The surface this nanobody covers is mostly helical, with short stretches of loop, and it mixes aromatic and aliphatic side chains with polar and charged ones. It belongs to a DUF4327 domain-containing protein from Planktothricoides. All structures and binding outcomes described here are computational predictions, and none has been measured.

Target sequence: MIQKVAHPMVKFQRQVRSLVESNVIKPSDSLWKIAFLYRDDWSHWKKELEEFDFTMRDPISELLAVETWEEDE

Starting nanobody: QVQLQESGGGLEQPGGSLRLSCATSGVTGRLIAEGWYRQAPGKQRELVATFIPAGFENYADFVEGRFTISRDNAKNTVYLQMNGLRPEDTAVYYCHAIFYDSRRLSIGQYWGQGTQVTVSS

Numbering runs sequentially along each chain and follows no antibody scheme. Substitutions are always in the binder, and each variant is compared with the template, the best design so far. The first template is the starting nanobody, which the model cannot place reliably on the target.

The first variant is L105F+I107L, in CDR3, where neither original residue has a defined contact. Predicted binding is unchanged. Adding an aromatic ring and moving an aliphatic branch leave the pose as uncertain as before, and neither substitution is kept.

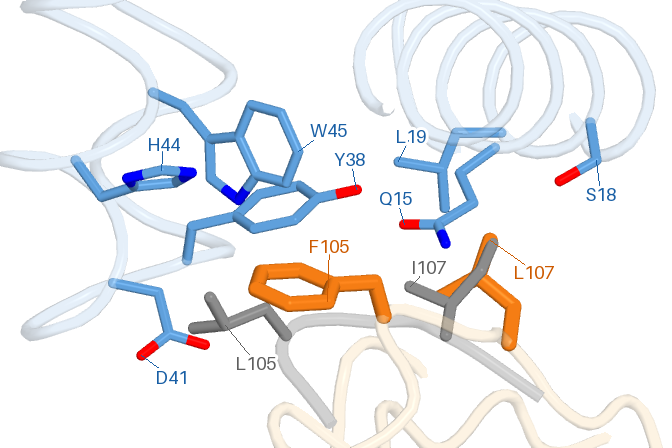
L105F+I107L near target Q15, L19, Y38, H44 and W45, with old side chains in gray, new ones in orange and target residues in blue. The close-ups each come from a single predicted structure, whose polar contacts are dashed; the text follows the consensus of the predictions, so the two can differ.

L105H gives the same leucine, still without a known partner, a polar ring. The substitution is predicted to be neutral. H105 hydrogen-bonds to target Q15, but through its backbone, which suggests little role for the imidazole. The template stays as it is.

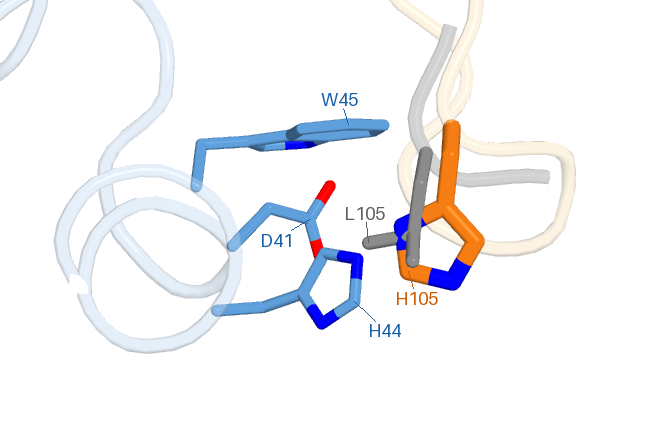
L105H with target D41, H44 and W45.

I107L+Q109H changes two CDR3 residues that have no established contacts. This variant is predicted to bind far more tightly and becomes the template. L107 now nestles among target Q15, L19 and Y38, while H109 rests against target S18 and hydrogen-bonds to it. A hydrophobic anchor beside a polar ring plausibly fixes the loop on the helix. Neither substitution can take the credit alone, and I107L brought no gain when paired with L105F.

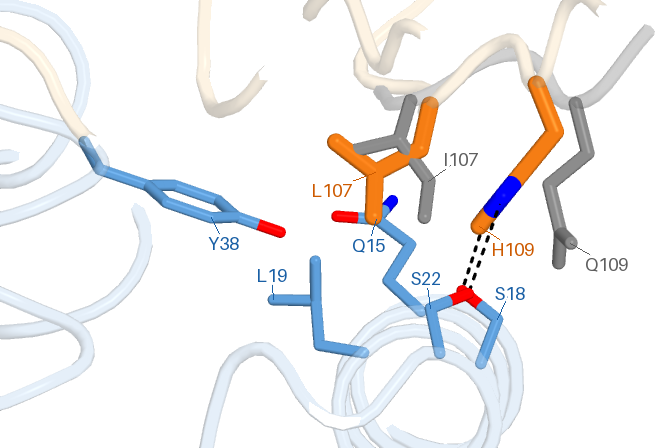
I107L+Q109H with target Q15, S18, L19, S22 and Y38.

Y100E replaces a CDR3 tyrosine that lies against target Y38 and D41 and hydrogen-bonds to target W45. Predicted binding is sharply reduced, and the model no longer settles on a pose. Glutamate removes the aromatic surface and brings a negative charge toward target D41, either of which could be costly. Y100 stays.

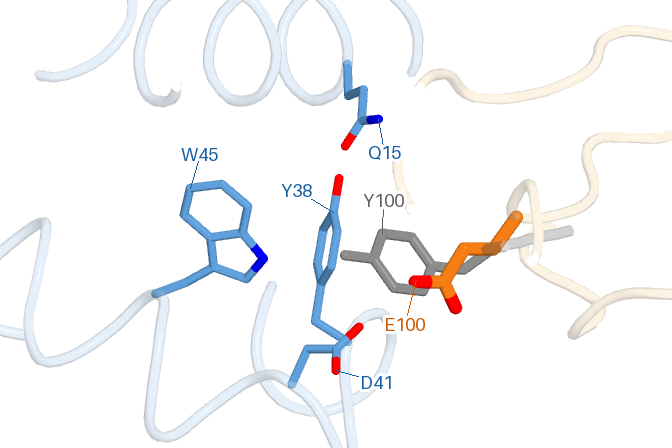
Y100E with target Q15, Y38, D41 and W45.

In R30Y+L107I, the original CDR1 arginine forms a salt bridge with target D41 but sits near the like charge of target R39, and L107 contacts target Q15, L19 and Y38. The pair is predicted to weaken binding and is dropped. Y30 leans on target R39 and hydrogen-bonds to the backbone of target L37 and Y38, while I107 no longer reaches target Y38. Binder Y100 trades its hydrogen bond to target W45 for one to target D41, and binder Y37, in the framework, loses its bond to the backbone of target S22. These losses may outweigh the gains, though the cost cannot be assigned to either substitution.

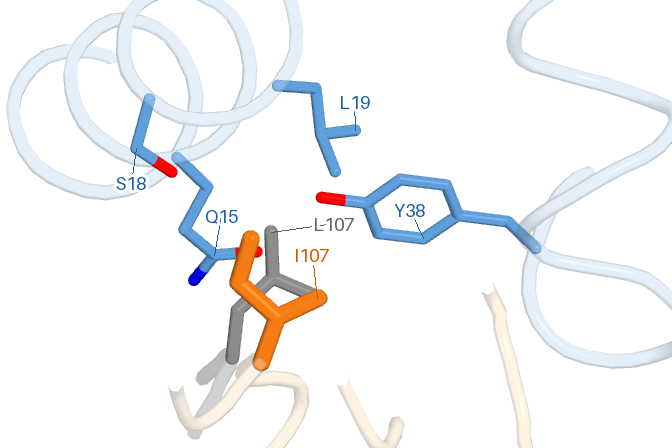
L107I with target Q15, S18, L19 and Y38.

P53D puts an acid in CDR2 in place of a proline with no persistent target contact. It is expected to reduce affinity greatly and is not kept. D53 does form a salt bridge with target R39, but binder R30 loses its own with target D41, binder A33 leaves target V24, and binder Y37 releases target S22. Proline may hold the loop in a shape that matters more than an added charge pair.

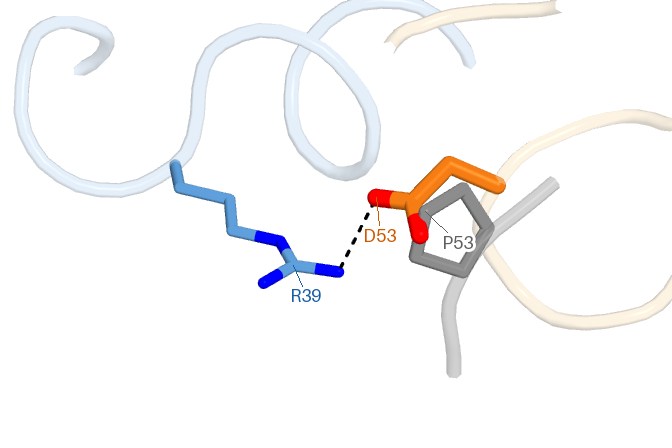
P53D with target R39.

G55S+R104K alters a CDR2 glycine with no lasting contact and a CDR3 arginine whose backbone hydrogen-bonds to target K11. The variant is predicted to bind more weakly and is set aside. Neither new residue holds a contact, and the interface also loses the links from binder R30 to target D41, binder Y100 to target W45 and binder L105 to target H44. Either substitution could be shifting the loops.

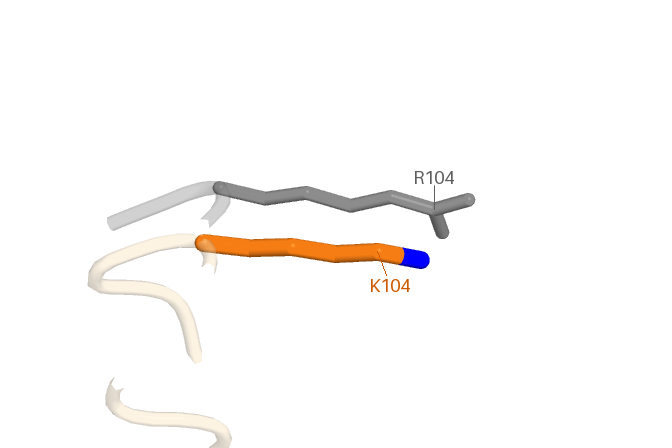
R104K, with no target residue close enough to be drawn.

G29L+Y100F combines a change at a CDR1 glycine that makes no regular contact with removal of the tyrosine hydroxyl that bonds to target W45. Predicted binding falls steeply, so the template stands. F100 still lies against target Y38 and D41 but cannot make the hydrogen bond. L29 finds no partner, and binder Y37 loses its bond to target S22.

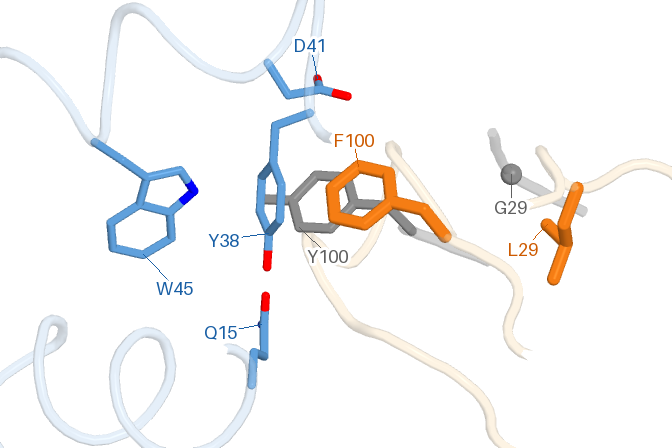
G29L+Y100F with target Q15, Y38, D41 and W45.

Y100F alone isolates the hydroxyl and its bond to target W45. The substitution is predicted to be deleterious and is not adopted. The ring keeps its contacts with target Y38 and D41, so the missing hydrogen bond is the likely cause. The drop is smaller than with G29L included, which suggests that replacing the flexible glycine carries a cost of its own.

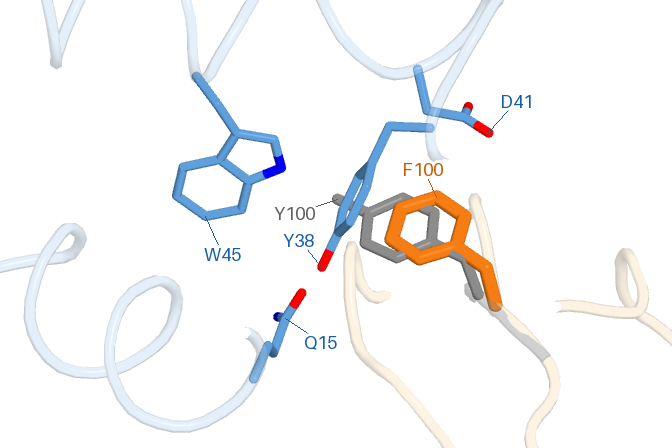
Y100F with target Q15, Y38, D41 and W45.

S102N lengthens a CDR3 serine that only grazes target D41. Predicted binding is essentially the same, and serine stays. N102 is just as peripheral. Binder R30 gains contacts with target L37 and Y38 while binder I52 leaves target V24, shifts that may offset each other.

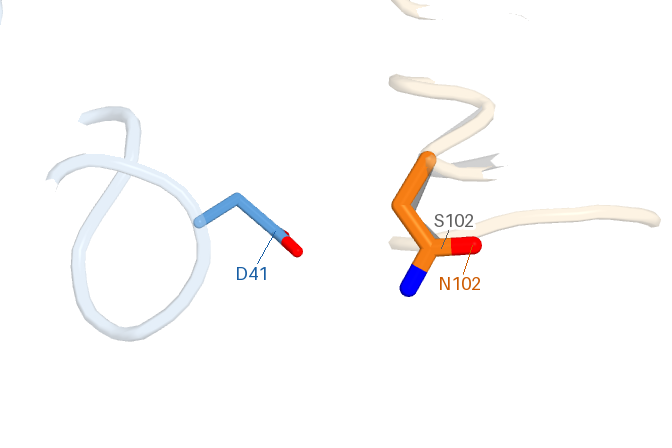
S102N with target D41.

A54W places a large ring where a CDR2 alanine just brushes target F36. It is predicted to weaken binding and is discarded. W54 does cover target F36 and L37, but binder R30 loses its salt bridge with target D41, and binder Y100 and L105 lose their links to target W45 and H44. The extra bulk may nudge the nanobody away from contacts elsewhere.

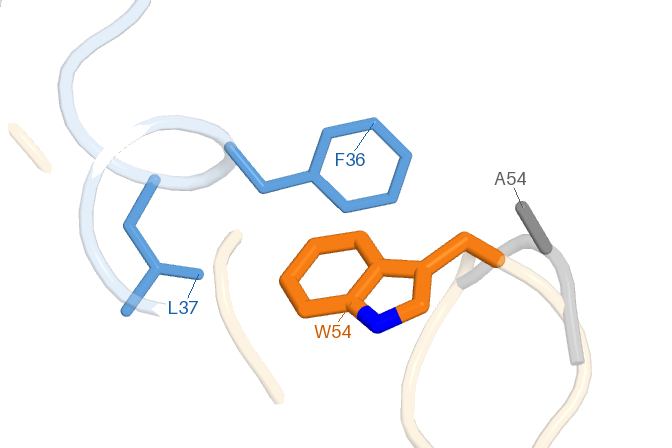
A54W with target F36 and L37, the old binder laid onto the new pose.

R104S shortens the arginine whose backbone bonds to target K11. The change is predicted to be neutral and is not carried forward. S104 keeps the backbone bond, and binder S106 gains a hydrogen bond to the same lysine. The arginine side chain appears dispensable, so the earlier loss with G55S+R104K is unlikely to reflect a need for it.

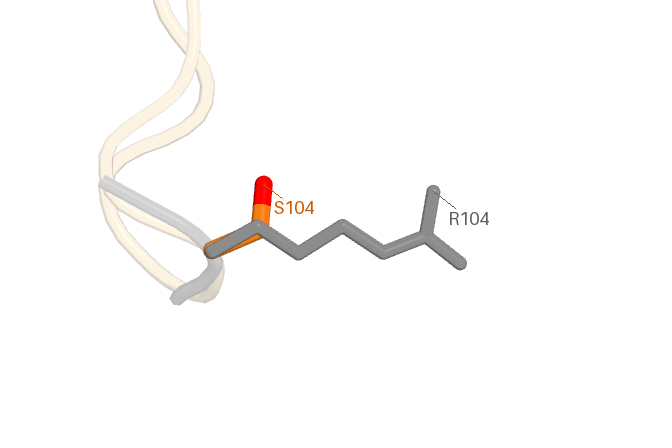
R104S, with no target residue near enough to appear.

R30S replaces the arginine that pairs with target D41 while lying close to target R39. This is expected to enhance affinity, and the variant becomes the template. S30 hydrogen-bonds to target D41, so it probably keeps a useful polar link while relieving the repulsion from target R39. Tyrosine also removed the charge, but it did not bond to the aspartate and came with a second substitution.

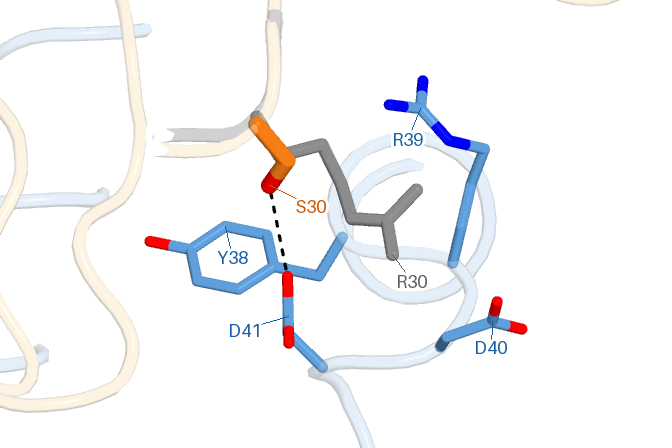
R30S with target Y38, R39, D40 and D41.

F56M+Y100W changes the CDR2 phenylalanine that rests on target F36 and the tyrosine that contacts target Y38, D41 and W45. The variant is predicted to bind much more weakly and is dropped. No reliable pose remains, so there are no new contacts to interpret. Tryptophan may fit the tyrosine's site poorly, and methionine gives up an aromatic pairing, but their effects cannot be separated.

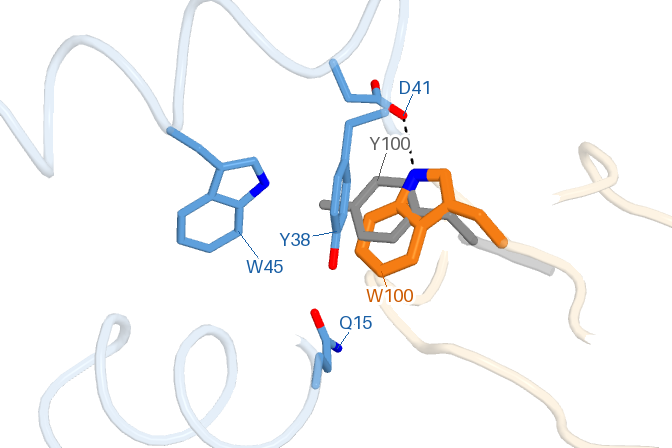
Y100W with target Q15, Y38, D41 and W45.

A54L+H109R enlarges the alanine, which in this template sits against target F36, and replaces the histidine that lies on target S18 and hydrogen-bonds to it. Predicted binding is greatly reduced, and neither substitution is kept. L54 still meets target F36, and R109 hydrogen-bonds to target S18 and S22, although the ring's packing is gone. The contacts do not readily explain so large a loss. Bulk at position 54 is one suspect, given the result with tryptophan.

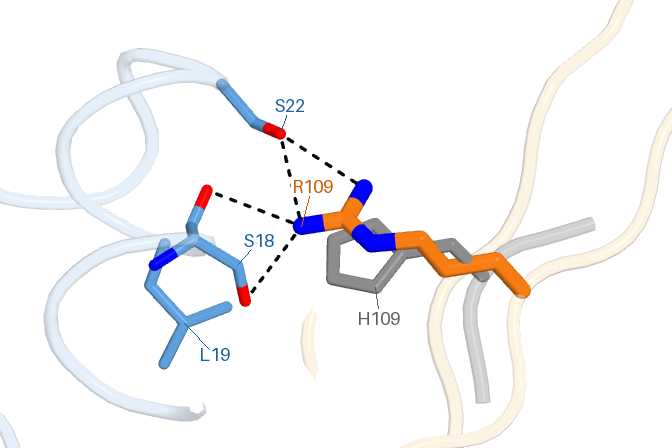
H109R with target S18, L19 and S22.

S106T adds a methyl group to a CDR3 serine at the fringe of target K11 and Q15. Predicted binding is unchanged, as is the template. T106 makes the same glancing contacts, apparently offering nothing new to these polar residues.

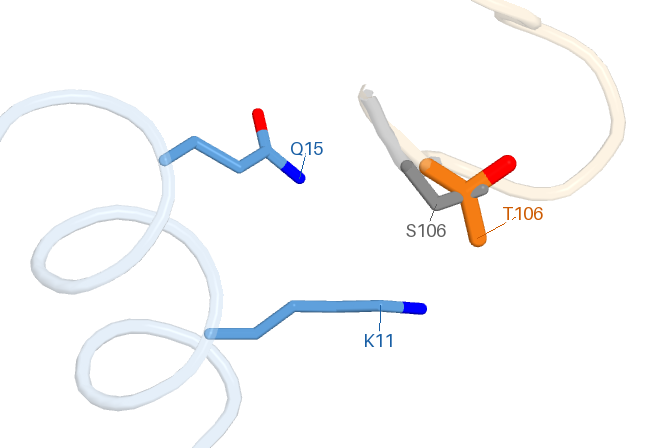
S106T with target K11 and Q15.

L105V shortens a leucine that lies against target H44 and W45 and bonds through its backbone to target Q15. The substitution is predicted to be strongly deleterious, and leucine stays. V105 keeps the backbone bond and the contact with target W45 but falls short of target H44. Binder S30, I32 and F56 also lose their contacts with target D41, Y38 and F36, respectively. Leucine's reach seems to help seat the whole interface.

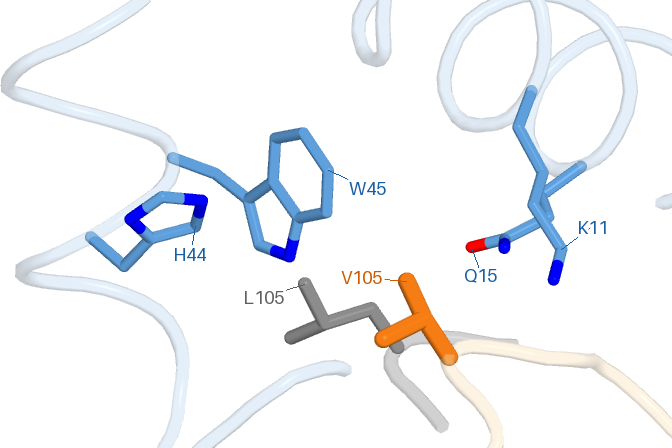
L105V with target K11, Q15, H44 and W45.

S106D introduces an acid at the serine that skims target K11 and Q15. It is predicted to strengthen binding and joins the template. D106 forms a salt bridge with target R14, hydrogen-bonds to target Q15 and lies along target K11. Binder P53 also settles against target R39, and binder L107 regains contact with target Y38. Since threonine made no difference, the likely advantage is a negative charge facing this basic stretch of helix.

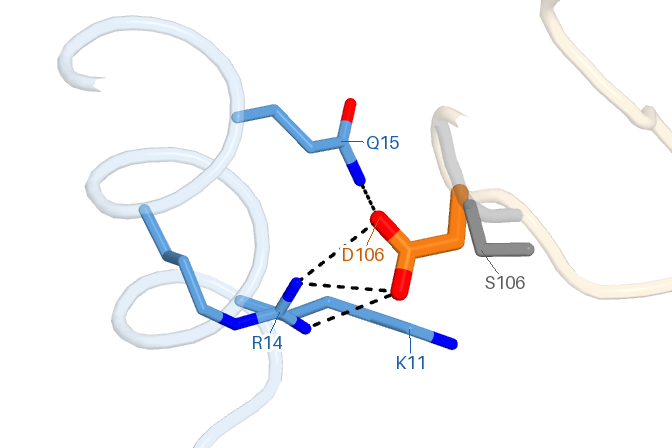
S106D with target K11, R14 and Q15.

Y100L+L105N replaces the tyrosine that contacts target Y38, D41 and W45, along with the leucine that touches target H44 and bonds to target Q15. The pair is expected to reduce affinity sharply and is not kept. L100 stays against target Y38 and D41 but has no hydrogen bond to target W45, and N105 retains only the backbone bond. Binder S30, I32 and P53 lose their contacts too. Both substitutions remove features that looked important in single variants, so both may contribute.

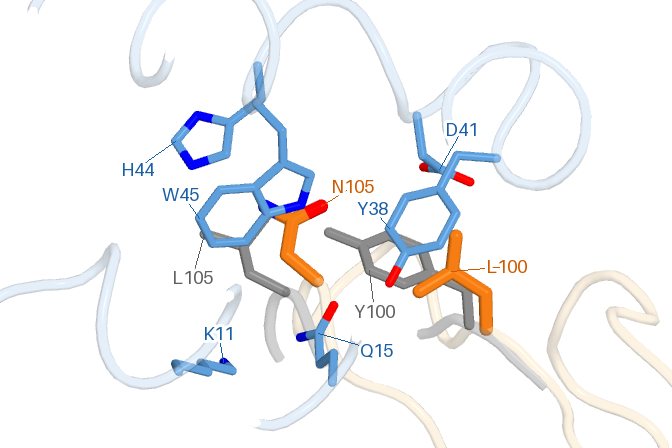
Y100L+L105N with target K11, Q15, Y38, D41, H44 and W45.

The best design overall is R30S+S106D+I107L+Q109H. It is predicted to bind far more tightly than the starting nanobody, with a confidently modelled interface.

Final nanobody: QVQLQESGGGLEQPGGSLRLSCATSGVTGSLIAEGWYRQAPGKQRELVATFIPAGFENYADFVEGRFTISRDNAKNTVYLQMNGLRPEDTAVYYCHAIFYDSRRLDLGHYWGQGTQVTVSS

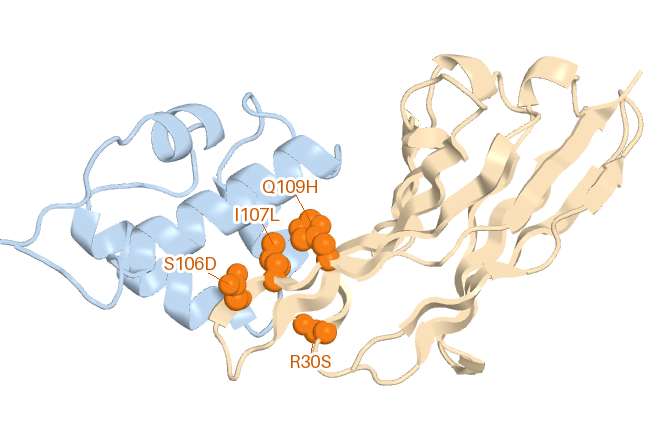
The whole final complex, with the target in pale blue, the binder in pale orange and the side chains that differ from the start as orange spheres.

For this target, the predictions favor an interface built around CDR3. Position 100 calls for tyrosine, with its ring against target Y38 and D41 and its hydroxyl bonded to target W45. Position 105 suits a leucine that reaches target H44, and position 106 an aspartate facing target K11, R14 and Q15. Leucine at 107, against target L19 and Y38, and histidine at 109, on target S18, are favored as a pair. In CDR1, position 30 does best with a small neutral hydrogen-bond donor for target D41.

Around this core, binder I32, A33, I52, F56 and I98 supply hydrophobic contacts to target L19, V24, F36, L37 and Y38, and framework Y37 and L47 meet target S22 and N23. None of these is varied alone, so their preferences remain open. Positions 102 and 104 each tolerate a small polar replacement.

The predictions argue against losing the hydroxyl at 100, shortening the side chain at 105, placing a positive charge at 30 beside target R39, adding bulk at 54 or, less directly, at 29, and trading the proline at 53 for an acid. A new salt bridge or hydrophobic contact is favored here only when the existing interface survives around it.